# A nanobody against a ClpS core domain-containing protein

The target was an adaptor protein ClpS core domain-containing protein from the Bacteroidota/Chlorobiota group: MEEVKTFSGSGTGQDVERKLILFNSNHFWEEVITQLQKATGFDLVHCEQIAIIAHTKGKAVVKSGDMEDLMKIESILKEINLVTKIE

The starting binder was a nanobody (VHH) of 119 residues: EVQLVESGGGLVQAGGSLRLSCAASGFTVSSSLMGWYRQAPGKQRVVVASIFISGITLYANSVKGRFTISRDNAKNTVYLQMNSLKPEDTAVYYCARARNINLDVPSSWGQGTQVTVSS

Predicted complex (target, then binder):
């Protein structure tokens, strides 16, 4: 087997800051806030500010960071079918 | 079962004040996005004030600086303090647990409380 050229772990993933985006939805407000707290560990004010922006502007940045961390947060948000994207 | 009972309305002269109360049962006010709405004769019901779970408040431009939304979590009650009242504030006032800040109101409303501001 050839030597794996697959530390394609893309140094890019390691050095590139990604953004987790939350989009607007028709969930009840308290569902969104509870799930944001669960996923991020952010305080209540911060989570509500994210949700207000997502609702009024159509989308909000939840968090910036590396892909692994953002994917963990995204998986929790998707437990209640919130619409998200990592960019 | 969810119930909302508004009270505190009445007839008041322009420049006067009223305090509306909204007693809630069947859910927890402090865990909900709550709003005061009003409906003037022949008009759509519109939100005038909101209080978010964290305590953030938002107001319609027409009432900002004159109205204050607040809550008493121990009494499961939401309030609307209305100062410097104008004839244009005449309406039936309702409280509700809002789905979101764009007036997506839950399935039920209370009877509301009439506020009439005379000139």
């Amino acid at each position: 087997m050839e030597e794996v050229k697959t530390f394609s772990g893309s140094g890019t993933g390691q050095d590139v800051e990604r953004k987790l985006i939350l989009f607007n939805s028709n969930h009840f407000w308290e569902e969104v806030i509870t799930q944001l707290q669960k996923a991020t560990g952010f305080d209540l004010v911060h989570c509500e500010q994210i949700a207000i922006i997502a609702h009024t502007k159509g989308k909000a940045v939840v968090k910036s960071g590396d892909m692994e961390d953002l994917m963990k947060i995204e998986s929790i948000l998707k437990e209640i079918n919130l619409v998200t994207k990592i960019e | 079962e969810v119930q909302l009972v508004e009270s505190g309305g009445g007839l008041v002269q322009a420049g006067g004040s009223l305090r509306l109360s909204c007693a809630a049962s069947g859910f927890t006010v402090s865990s909900s996005l709550m709003g005061w709405y009003r409906q003037a004769p022949g008009k759509q019901r519109v939100v005038v004030a909101s209080i978010f779970i964290s305590g953030i408040t938002l107001y319609a431009n027409s009432v900002k600086g004159r109205f204050t939304i607040s809550r008493d979590n121990a009494k499961n009650t939401v309030y609307l303090q209305m100062n410097s009242l104008k004839p244009e504030d005449t309406a039936v006032y309702y409280c509700a647990r809002a789905r979101n800040i764009n007036l997506d109101v839950p399935s039920s409303w209370g009877q509301g409380t009439q506020v009439t501001v005379s000139s």

The target site combined helical residues, including W29, E30, I33, L44, V45, E48, I52 and H55, with a loop running from N26 to F28. It thus offered nonpolar surface interspersed with acidic side chains. Both chains are numbered sequentially, without an antibody numbering scheme. All structures and binding outcomes here were computed, not measured.

## 1. F52N

The predicted affinity of F52N showed a steep decline from the starting design. In CDR2, the binder's F52 had rested against target W29, E48 and I52, whereas the asparagine variant could not be placed on the target with confidence. A small polar amide was probably a poor substitute for nonpolar surface beside tryptophan and isoleucine.

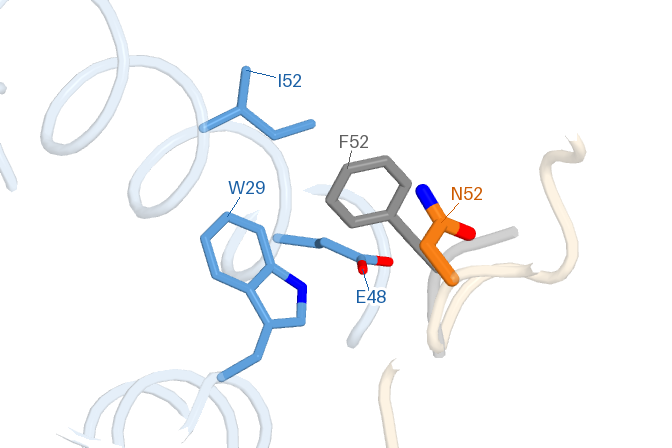
F52N is shown with the old side chain in gray, the new one in orange and target W29, E48 and I52 in blue. Here and below, any dashes link polar atoms that lie close in one sampled model; the discussion ignores those that don't recur across predictions.

## 2. N102F

As modelled, N102F was a loss for binding. The CDR3 asparagine had both touched and hydrogen-bonded to target H55. Phenylalanine kept the packing and reached target N24 but could not form the bond. Its rigid ring may have been awkward to accommodate, despite the added contact.

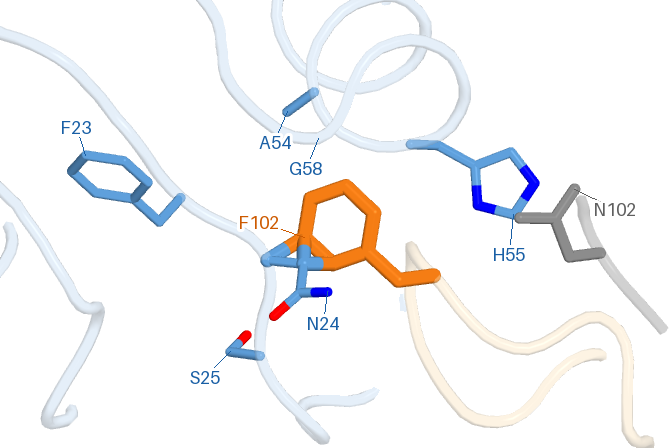
N102F is shown near target N24, H55 and their neighbors, with the old binder laid onto the new pose.

## 3. S54K

With S54K, predicted binding came out far weaker than for the starting design. The CDR2 serine had fitted against target L44 and V45 while hydrogen-bonding to E48 through its backbone and side chain. The variant had no reliable pose. Although lysine complements glutamate in charge, it was probably too long for this closely fitted spot.

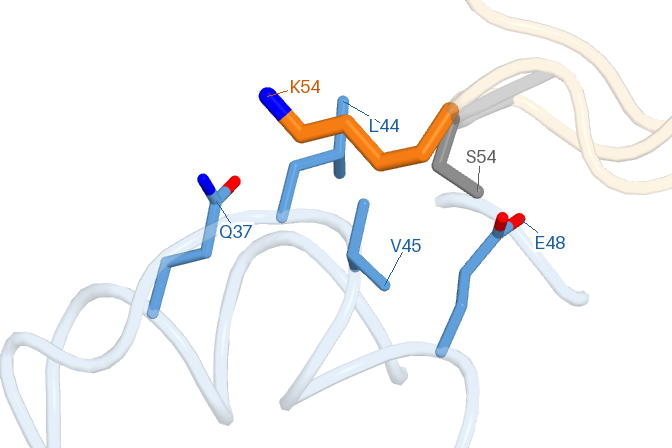
S54K is shown near target Q37, L44, V45 and E48, with the variant laid onto the earlier pose.

## 4. S31K

With S31K installed, the nanobody was predicted to be a roughly equivalent binder, and the mutation was not kept. Serine and lysine at this CDR1 position both merely grazed target E30. Placing a positive charge near the acid did not produce a salt bridge.

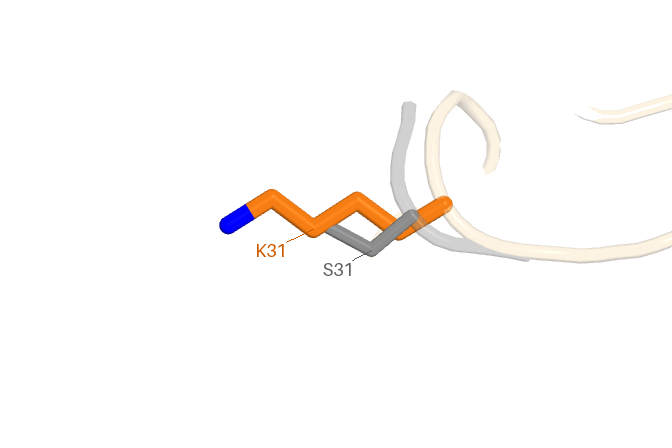
S31K is shown with no target residue close enough to draw.

## 5. G55D

G55D was expected to weaken the complex. The CDR2 glycine had brushed target E48, while aspartate made no lasting contact. In CDR3, N100 also lost its packing on target H55, and N102 its hydrogen bond to that residue. Repulsion from E48, or the loss of glycine's backbone freedom, may have changed how the binder sat.

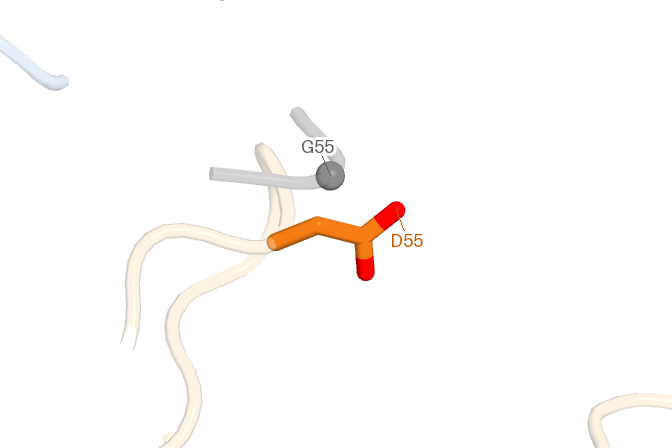
G55D is shown without target residues, none being nearby.

## 6. I56V

The computed affinity of I56V declined from that of the starting design. Shortening this CDR2 side chain removed its contact with target I52. Binder S54 also left target V45, and target H55 lost its packing with N100 and its bond to N102. Binder N100 gained a backbone bond to target H27 and binder I101 reached target N24, apparently without compensating. Isoleucine's reach seemed to matter.

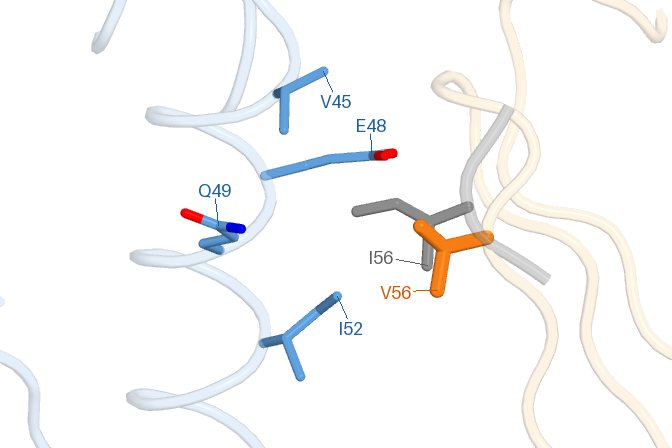
I56V is shown beside target V45, E48, Q49 and I52.

## 7. L33F

By prediction, L33F was a loss for binding. The CDR1 leucine had touched only target W29, and phenylalanine added target E30, I33 and E48. However, binder I53 lost target W29 and E30, and binder S54 lost V45. The larger ring appeared to win its contacts by displacing CDR2.

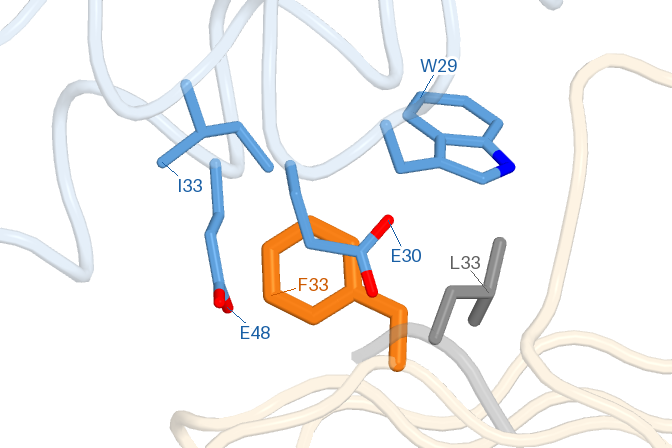
L33F is shown with target W29, E30, I33 and E48.

## 8. N102L

With N102L, modelled binding came out about equal to that of the starting design, which remained the best design so far. Leucine still lay against target H55 but gave up the hydrogen bond. That bond therefore seemed dispensable, suggesting that phenylalanine had suffered at this position from its size or shape.

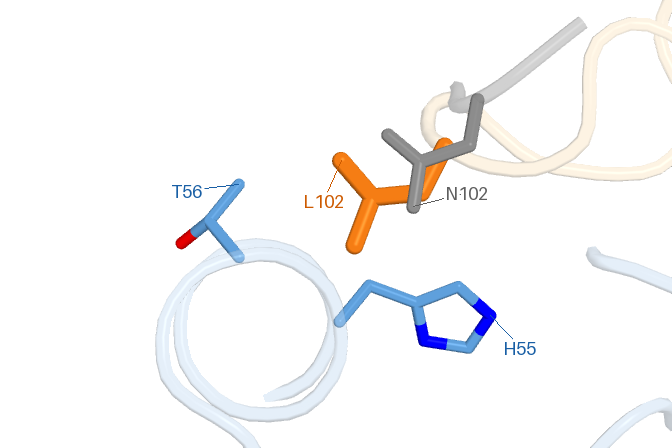
N102L is shown beside target H55 and T56.

## 9. R97K

With R97K in place, the nanobody was expected to bind about as well as before, and arginine was retained. Either side chain at this CDR3 position formed a salt bridge with target E30, so the two cations seemed interchangeable. Binder N100 lost its contact with target H55 at no evident cost.

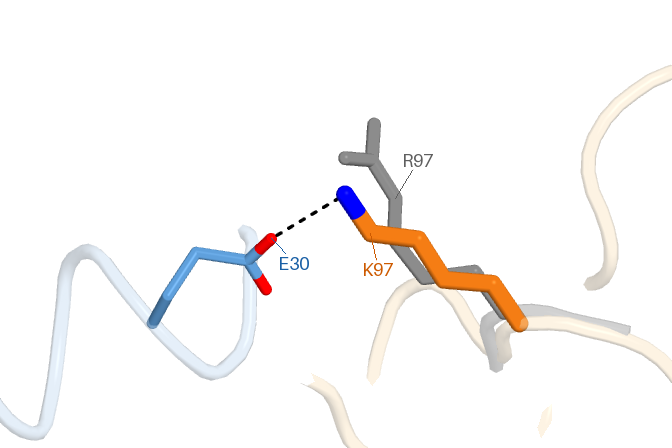
R97K is shown with target E30.

## 10. S32Y

S32Y was expected to strengthen the complex and was carried forward. The CDR1 serine had scarcely reached target E30, whereas tyrosine packed against it. Glutamate has methylene groups as well as a charge, and a broad ring can cover them. The gain plausibly came from adding packing without dislodging other contacts.

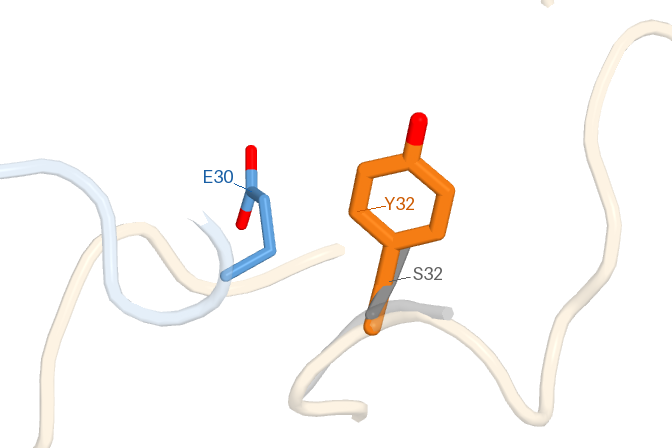
S32Y is shown next to target E30.

## 11. S54I

The predicted affinity of S54I fell far below that of the best design so far, which now carried S32Y. Serine had nestled against target L44, V45 and E48 and hydrogen-bonded to E48, but isoleucine yielded no dependable pose. As with lysine, the likely problem was a larger side chain that lacked serine's hydroxyl. Nonpolar neighbors were not enough to make isoleucine suitable.

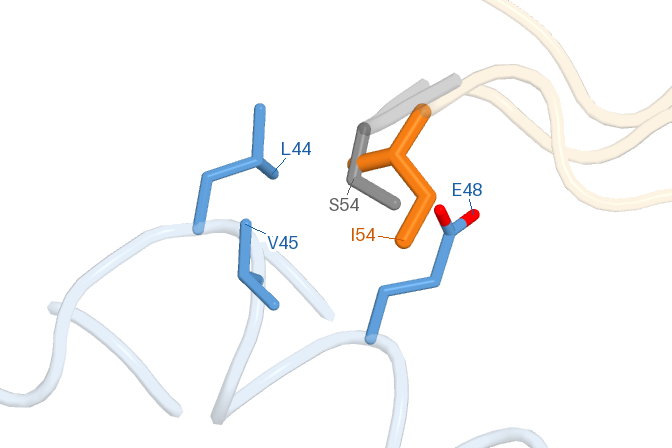
S54I is shown among target L44, V45 and E48.

## 12. I53N

As computed, I53N was a large loss for binding. This CDR2 isoleucine had lain against target W29, E30, I33 and L44. Asparagine preserved the backbone hydrogen bond to target E48 but none of the packing. The result pointed to the side chain as a hydrophobic anchor for which the backbone bond could not compensate.

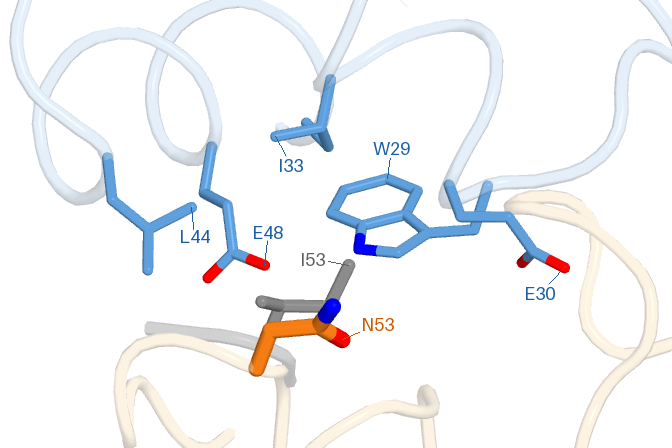
I53N is shown with target W29, E30, I33, L44 and E48.

## 13. N100E

With N100E, predicted binding came out weaker than for the best design so far. The CDR3 asparagine had leaned on target H55, while glutamate found no stable partner. The pose shifted, taking binder Y32 off target E30 and binder I53 off W29 and E30. An extra negative charge may have been unwelcome at this acidic site, and the disturbance extended to the other loops.

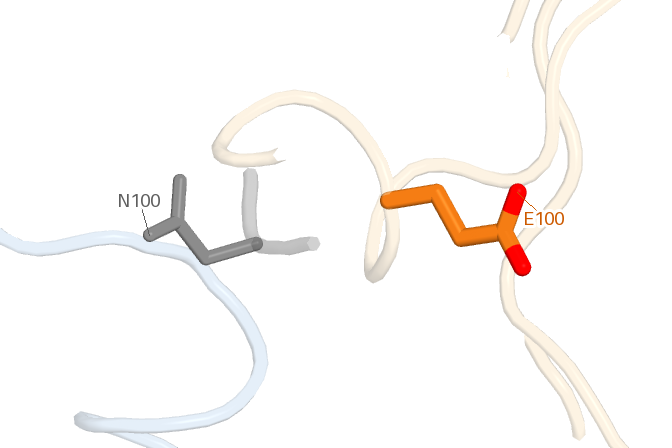
N100E is shown with the old binder laid onto the new pose and no target residue close enough to draw.

## 14. F52L

With F52L installed, the nanobody was predicted to be a superior binder, and the mutation joined S32Y. Leucine touched the same target residues as phenylalanine, namely W29, E48 and I52, so the contacts alone did not explain the gain. Unlike asparagine, leucine remained nonpolar, and it may have fitted more comfortably than the ring.

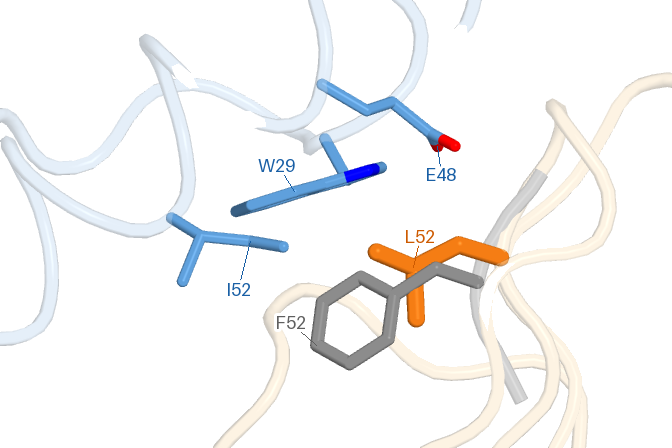
F52L is shown against target W29, E48 and I52.

## 15. I101F

I101F was expected to weaken the complex greatly. The CDR3 isoleucine had contacted target W29, I52 and H55. Phenylalanine kept these and added target T56, but binder I53 lost its contact with target I33. As with L33F, a bigger side chain may have levered the CDR2 anchor out of position.

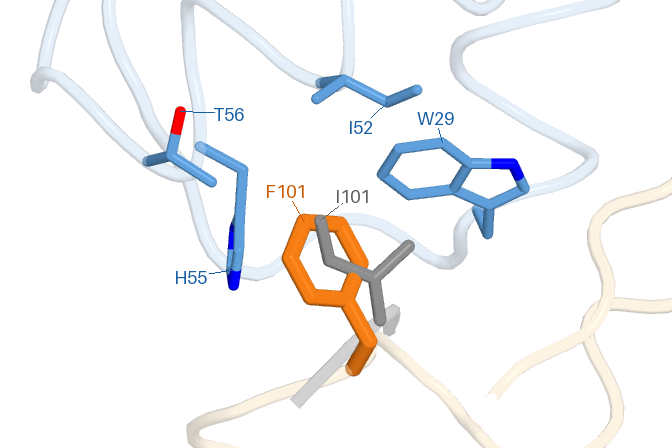
I101F is shown with target W29, I52, H55 and T56.

## 16. A98G

The computed affinity of A98G improved on the best design so far, and the mutation was kept alongside S32Y/F52L. Neither residue at this CDR3 position made sustained contact with the target, and binder I101 actually lost its packing on target I52. The contacts did not account for the gain, although glycine might have let the loop settle with less strain.

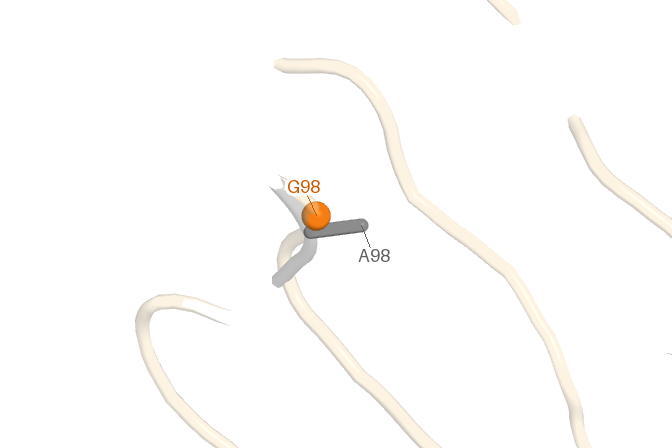
A98G is shown with no target residue in range.

## 17. L52F

By prediction, L52F was a large loss for binding. In the best design so far, leucine touched target E48 and I52. Restoring phenylalanine added target W29 but separated binder I53 from target I33, consistent with crowding by the ring. The reversal cost more than F52L had gained, hinting that the preference for leucine had sharpened with G98 present.

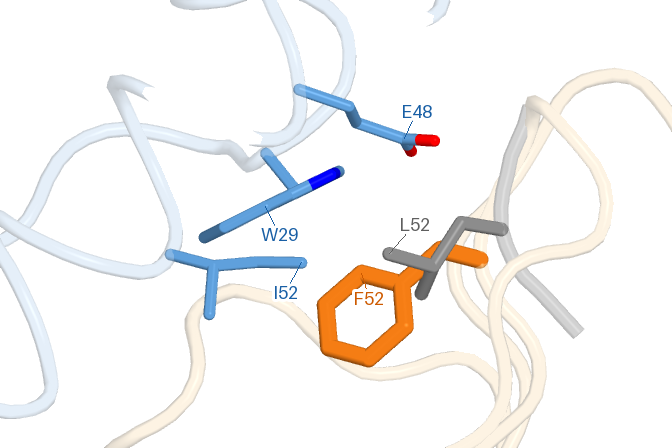
L52F is shown beside target W29, E48 and I52.

## 18. N100L

With N100L, modelled binding came out far weaker than for the best design so far. Where asparagine had rested on target H55, leucine packed against target N24, W29, V32 and A51, and its backbone bonded to H27 and H55. Meanwhile, binder R99 lost its backbone bond to target W29, and binder I101 lost W29 and H55. The rearranged CDR3 apparently surrendered more than it acquired.

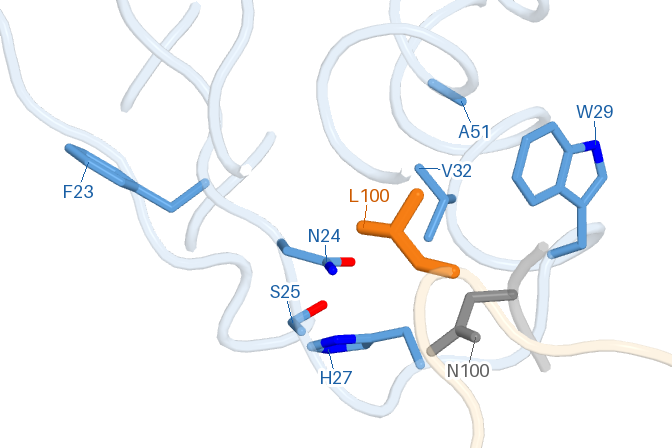
N100L is shown near target N24, H27, W29, V32 and A51, with the old binder laid onto the new pose.

## 19. I56Y

With I56Y installed, the nanobody was predicted to be a much inferior binder. Tyrosine touched target I52 just as isoleucine had, leaving the decline unexplained by the contacts. Taken with I56V, the result suggested a narrow preference in size and shape at this CDR2 position.

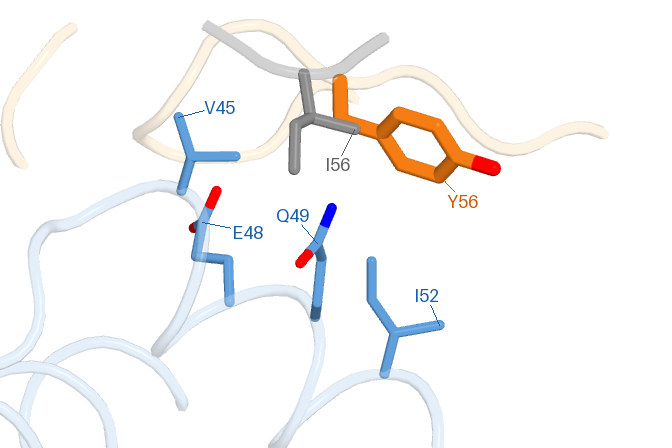
I56Y is shown with target V45, E48, Q49 and I52.

## What the target asked of a binder

The best design overall carried S32Y/F52L/A98G, had a confidently modelled interface and was predicted to bind far better than the start: EVQLVESGGGLVQAGGSLRLSCAASGFTVSSYLMGWYRQAPGKQRVVVASILISGITLYANSVKGRFTISRDNAKNTVYLQMNSLKPEDTAVYYCARGRNINLDVPSSWGQGTQVTVSS

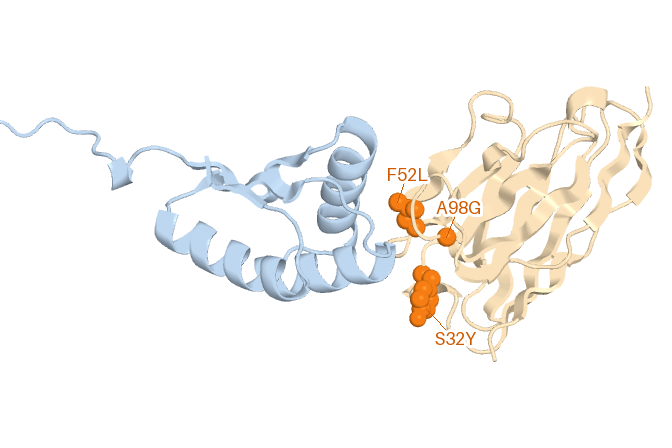
The whole final complex is shown with the target in pale blue, the binder in pale orange and the side chains that differ from the start as orange spheres.

The predictions favored an interface built around a closely fitted CDR2. Binder I53 supplied a hydrophobic anchor against target W29, E30, I33 and L44. Binder S54 supplied a small hydroxyl side chain that, with the backbone of both residues, engaged target E48. On either side, leucine at binder position 52 and isoleucine at 56 covered target I52, and these medium-sized aliphatic residues outperformed every alternative tried.

In CDR1, the predictions favored tyrosine at 32 against target E30 and leucine at 33 against target W29. In CDR3, R99 held the target backbone at N26 and W29, although it was never varied. Asparagine was preferred at 100 beside target H55, isoleucine at 101 against W29 and H55, and glycine at 98, away from direct contact. Binder positions 31 and 97 tolerated lysine, and 102 tolerated leucine.

The predictions argued against asparagine at binder positions 52 and 53, larger side chains at 54, valine at 56, leucine at 100 and acids at 55 or 100. They also disfavored the aromatic rings tried at 33, 52, 56, 101 and 102. Added packing was favored when it left the existing interface intact, but not when it came at the expense of binder I53 or the established CDR3 contacts.